A leucine projects from a loop of the target, uroporphyrinogen-III C-methyltransferase from Acidilobales, and the strands of a 65-residue minibinder lie against it. Every structure here is computed, and every verdict on binding comes from prediction rather than measurement.

Target sequence: MKGKVIIVGAGPGDPGLITVKGLEALRRADVVIYDRLIPRELLKEVKPGCELIYAGKQPGRHELEQDEINELLVDRASRGLLVVRLKGGDPYTFGRGEEECEYVVSRGLECEVVPGIPSYVGAAAYAGAPLGGRVYGSSFVVVTGRVAGGDAEMEEYLRRLRELARHVDNVVVLMGVSTAESVLTALAEAKGPSAPALAVMDATMPTQRSLAGTIEDLVRYSREGLLRNPAVIIVGPAALARDRLWRADVERFT

Starting binder: MFDIKNPELYYGYEDEDGLIYTQALFFESDGKEYVATITDNKKKDIIVIYIKEKGGKEYLLIIPR

That leucine is the target's Leu226, met by the binder's Val48 and Ile62. Replacements are always in the binder, and each design builds on the best design so far.

## Design 1: K52V and L60I

Lys52 forms a salt bridge with the target's Asp249 and rests against Val250, while Leu60 grazes its Arg209. With K52V and L60I, the variant is predicted to bind more weakly, and both are dropped. It cannot be placed reliably on the target. Valine cannot make the salt bridge, but either replacement could be responsible.

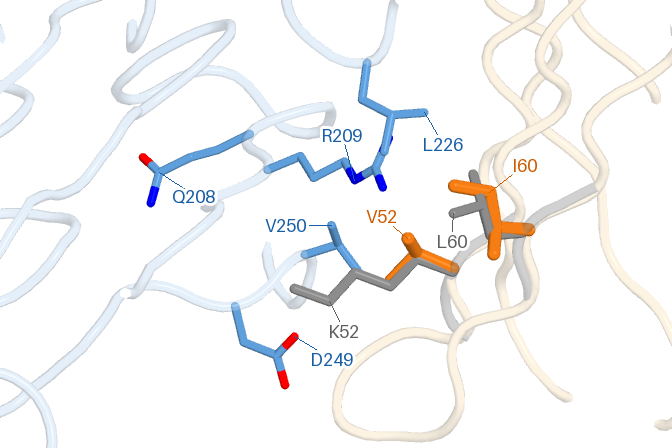
K52V and L60I overlaid on the earlier pose near Arg209, Asp249 and Val250, with old side chains gray, new ones orange and target residues blue. These views use one predicted model apiece and draw its polar contacts as dashes; a bond that most other predictions lack is treated as absent in the text.

## Design 2: Y10R and V35I

Y10R replaces a tyrosine brushing the target's Met205 and Pro206, and V35I enlarges a valine against its Val250. Predicted affinity stays about the same, and neither is kept. Arg10 finds no lasting partner, while Ile35 meets the target's Pro206 and Phe253. The binder's Lys52 trades its salt bridge for backbone hydrogen bonds to Pro206 and Gln208, so gains and losses may cancel.

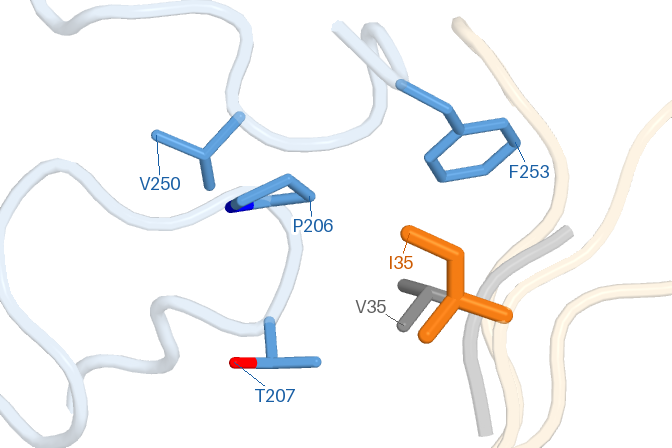
V35I with the target's Pro206, Thr207, Val250 and Phe253.

## Design 3: F26Y and K43L

Phe26 lies against the target's Pro206, and Lys43, in a loop, only skims its Ser178. For F26Y with K43L, expected affinity is compromised, and the pair is discarded. No trustworthy pose emerges, so I cannot separate the added hydroxyl from the lost charge.

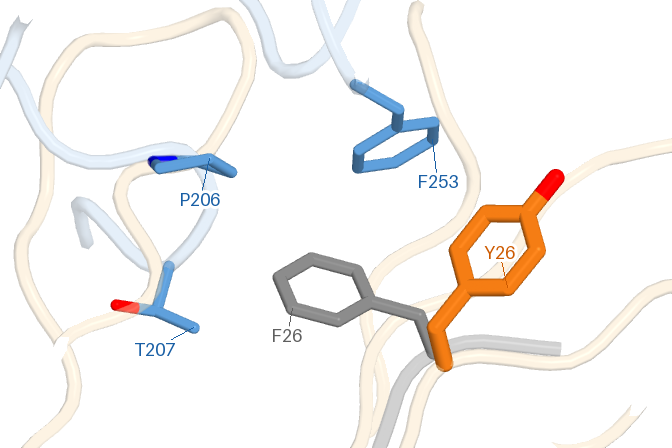
F26Y overlaid on the earlier pose beside the target's Pro206, Thr207 and Phe253.

## Design 4: Q23F

Gln23, on the second strand, has no persistent contact with the target. The Q23F variant is predicted to bind tighter and becomes the best design so far. Phe23 makes no lasting contact either, and the binder's Lys52 loses its salt bridge to Asp249, so the contacts do not explain the gain. Perhaps the aromatic ring steadies the binder's own sheet.

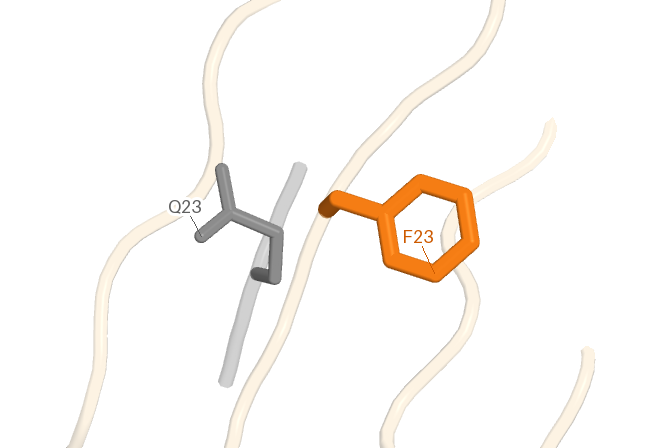
Q23F, with no target residue near enough to be drawn.

## Design 5: G12S and E14Y

On the first strand, Gly12 has no regular partner and Glu14 pairs with the target's Lys57. G12S and E14Y together improve predicted affinity, and both are carried forward. Ser12 grazes the target's Pro59, and Tyr14 lies against Lys57 and Pro59. The binder's Tyr11 now engages Leu37, Asp202 and Arg228, though some packing against Leu226 is lost. I suspect the strand seats better as a whole, since both new residues suit a sheet better than the old ones.

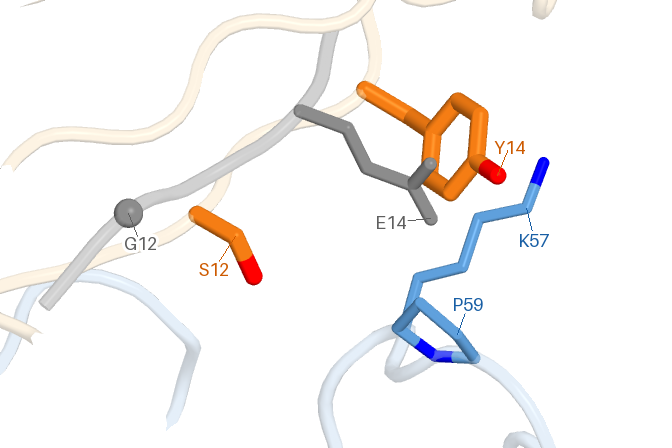
G12S and E14Y beside the target's Lys57 and Pro59.

## Design 6: E8Q and Y21F

E8Q neutralizes a glutamate paired with the target's Arg40, and Y21F takes the hydroxyl off a ring resting on its Pro59. Computed affinity is essentially unaltered, and neither is adopted. Gln8 loses the contact, while Phe21 still covers the proline. Both the salt bridge and the hydroxyl seem dispensable here.

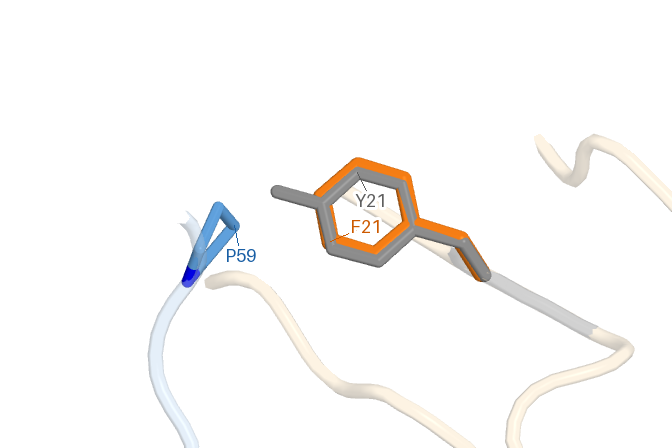
Y21F beside the target's Pro59.

## Design 7: E33Y and V35R

On the third strand, Glu33 makes no consistent contact, and Val35 now sits against the target's Thr207. With E33Y and V35R, the variant is predicted to bind far more weakly and is set aside. Tyr33 finds no partner, and Arg35 hydrogen-bonds to the target's Gln208 backbone. The pose shifts, taking the binder's Tyr11 off Leu37 and Asp202. A long, charged side chain may fit poorly in the valine's place, though it is not tested alone.

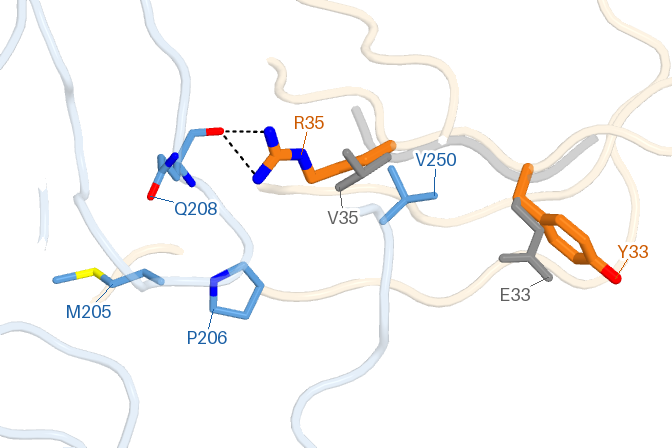
V35R and E33Y near the target's Met205, Pro206, Gln208 and Val250, with the old binder overlaid on the new pose.

## Design 8: Y10L and D30G

Tyr10 leans on the target's Pro206, while Asp30, in a loop, has no stable partner. Y10L with D30G leaves predicted affinity about where it was, so neither is retained. Neither new residue holds a target contact, and hydrogen bonds elsewhere are both gained and lost. As with Y10R, the ring at position 10 looks expendable.

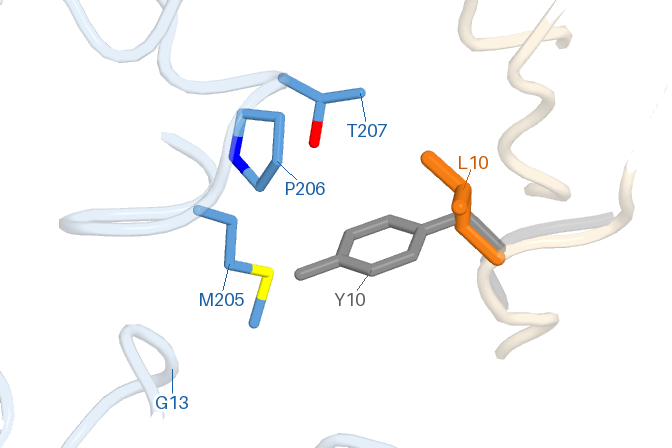
Y10L with the target's Met205, Pro206 and Thr207.

## Design 9: E16D and L19D

Glu16 lies in a loop against the target's Arg146, and Leu19, on the second strand, makes no sustained contact. For E16D with L19D, expected affinity is improved, and both join the best design so far. Asp16 forms a salt bridge with the target's Lys57, Asp19 has no direct partner, and the binder's Tyr10 gains contact with Thr207. The shorter acid may suit the lysine, or extra negative charge may suit this basic patch.

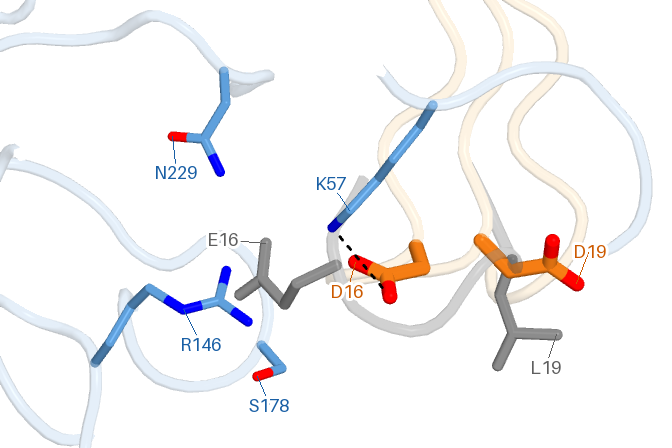
E16D and L19D with the target's Lys57, Arg146, Ser178 and Asn229.

## Design 10: D16E and V35L

D16E lengthens the acid paired with the target's Lys57, and V35L enlarges the valine on its Thr207. This variant is predicted to bind less tightly, and both are dropped. Glu16 only brushes the lysine. Leu35 adds contacts with the target's Pro206 and Phe253, but the binder's Lys44 and Lys52 lose their hydrogen bonds to the target's backbone. Either the lost salt bridge or crowding by leucine could account for the result.

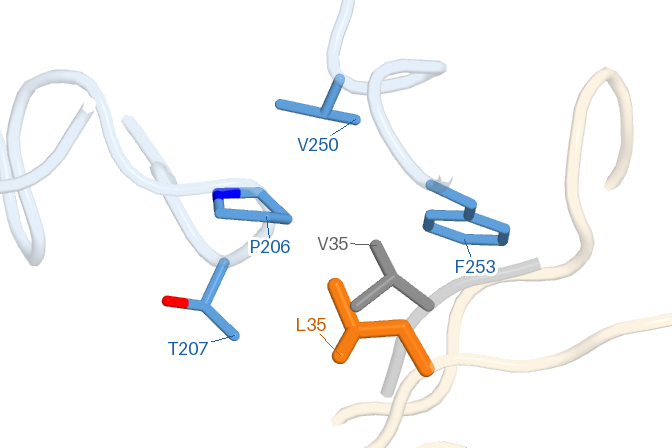
V35L among the target's Pro206, Thr207, Val250 and Phe253.

## Design 11: E8M and Y13R

Glu8 now pairs with the target's Arg252, and Tyr13 nestles among its Arg36, Leu37, Asn229 and Pro230. E8M and Y13R sharply weaken predicted affinity and are not kept. Met8 just reaches Arg252. Arg13 still meets Asn229 and Pro230, but loses Leu37 and brings positive charge close to Arg36. Since neutralizing Glu8 was tolerated earlier, I suspect position 13, through repulsion and lost packing.

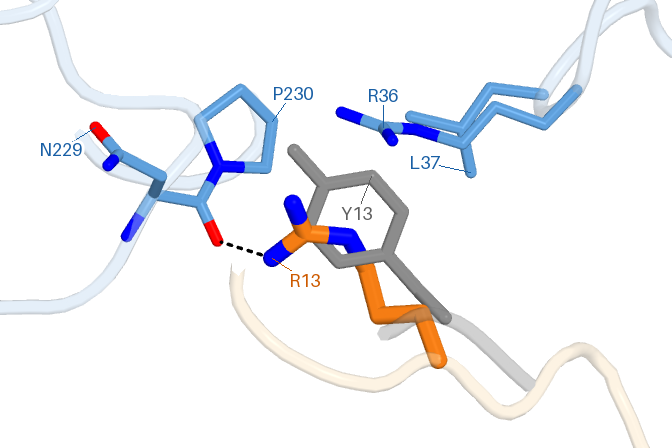
Y13R among the target's Arg36, Leu37, Asn229 and Pro230.

## Design 12: Y14T

Tyr14's steady contact at this stage is a hydrogen bond from its backbone to the target's Arg36. Computed affinity for Y14T is reduced, so tyrosine stays. Thr14 keeps that bond and touches the target's Lys57, while the binder's Tyr10 loses Thr207. The contacts give no clear explanation, although threonine offers less surface than the ring.

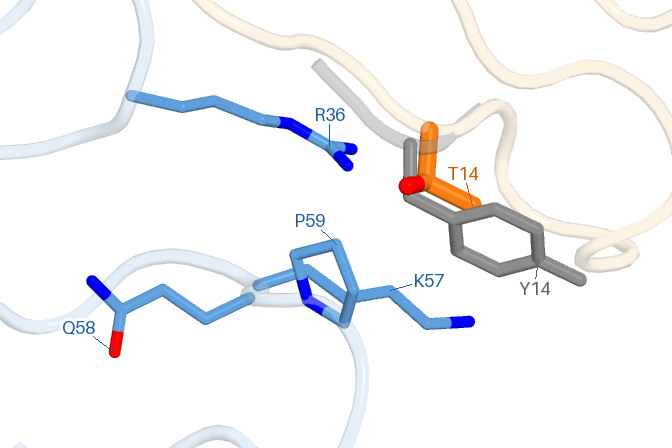
Y14T with the target's Arg36, Lys57, Gln58 and Pro59.

## Design 13: Y14W and D15E

Y14W enlarges the residue whose backbone holds the target's Arg36, and D15E lengthens an aspartate hydrogen-bonded to its Asn229. The variant is predicted to bind much more weakly and is abandoned. No dependable pose is found. This stretch may have little room for larger side chains, but I cannot say which one matters.

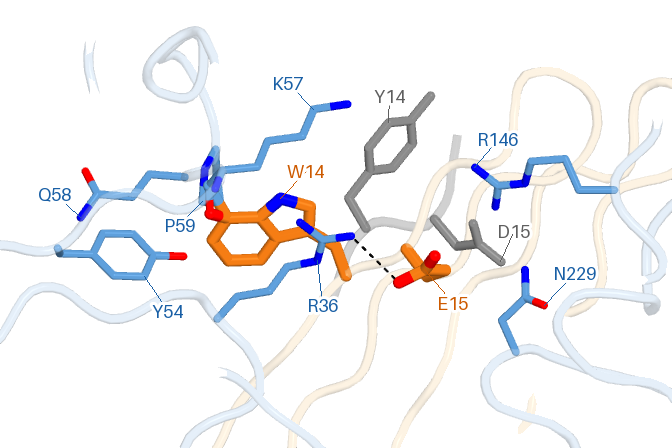
Y14W and D15E near the target's Arg36, Lys57, Pro59 and Asn229.

## Design 14: F26Y

Phe26 now rests against the target's Pro206 and Arg252. On its own, F26Y lowers predicted affinity, and phenylalanine is retained. Tyr26 contacts the target's Phe253 instead, and the binder's Tyr10 loses Thr207. The hydroxyl probably keeps the ring from seating on the proline, which may also have contributed in design 3.

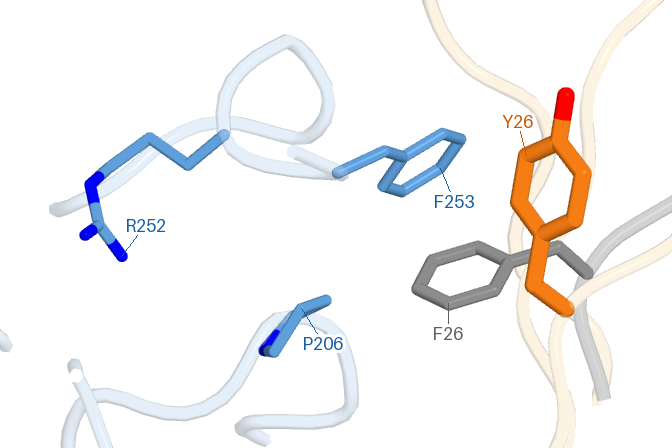
F26Y with the target's Pro206, Arg252 and Phe253.

## Design 15: Y13L and K52V

Tyr13 spans the target's Arg36, Leu37, Asn229 and Pro230, and Lys52 hydrogen-bonds to its backbone at Pro206 and Gln208. For Y13L with K52V, expected affinity is severely compromised, and neither is kept. The pose moves, leaving Leu13 against the target's Leu37 and Met205, and Val52 against Asp249. The binder's Tyr11 loses Leu37 and its hydrogen bond to Asp202. Leucine probably cannot span the tyrosine's site, and valine cannot donate lysine's side-chain hydrogen bonds; either could matter.

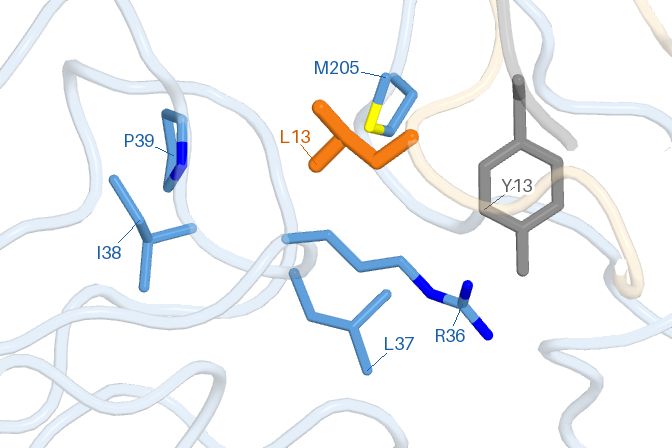
Y13L near the target's Arg36, Leu37 and Met205, with the old binder overlaid on the new pose.

## Design 16: D15L and D17Q

Asp15 hydrogen-bonds to the target's Asn229, while Asp17 pairs with its Arg146 and hydrogen-bonds to Ser178 and Asn229. With D15L and D17Q, the variant is predicted to bind far less tightly and is discarded. It has no convincing pose. Removing both carboxylates probably dismantles this polar network.

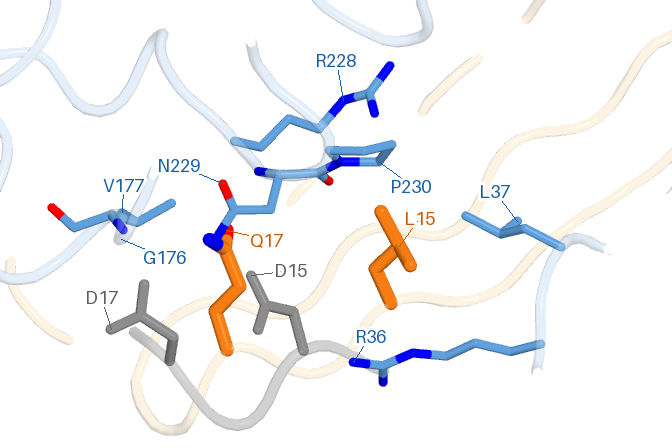
D15L and D17Q overlaid on the earlier pose near the target's Arg36, Arg228, Asn229 and Pro230.

## What the target wants

The best overall is design 9, carrying G12S, E14Y, E16D, L19D and Q23F. It has a confidently modelled interface and is predicted to bind far better than the starting binder.

Final binder: MFDIKNPELYYSYYDDDGDIYTFALFFESDGKEYVATITDNKKKDIIVIYIKEKGGKEYLLIIPR

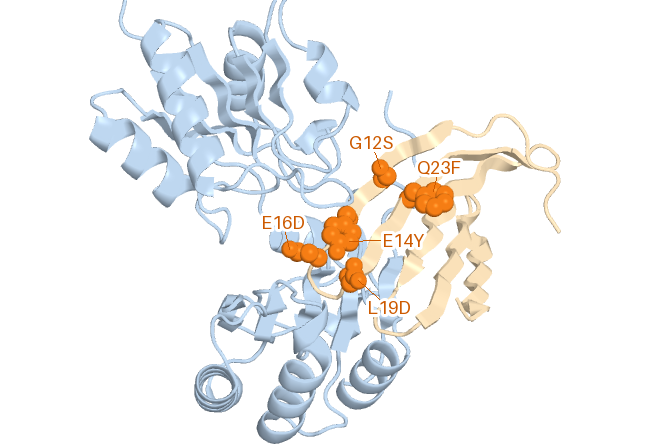
The final complex, with the target pale blue, the binder pale orange and the side chains that differ from the start as orange spheres.

The predictions favor an aromatic first strand followed by short acids. The binder's Tyr11 engages the target's Leu37, Asp202 and Arg228, its Tyr13 sits between Arg36 and Pro230, and tyrosine beats threonine at 14. Aspartates at 15, 16 and 17 answer the target's Asn229, Lys57 and Arg146, though their evidence comes from paired replacements.

Elsewhere, the models favor phenylalanine over tyrosine at 26, against the target's Pro206, a compact hydrophobic residue at 35, and lysine at 52 to reach the target's backbone. Phe23 helps without steady contact. The binder's Val48 and Ile62 cover Leu226 but are never varied, while positions 8, 10 and 21 appear tolerant. The predictions argue against positive charge or a smaller side chain at 13, arginine at 35, and lengthening or neutralizing the aspartates.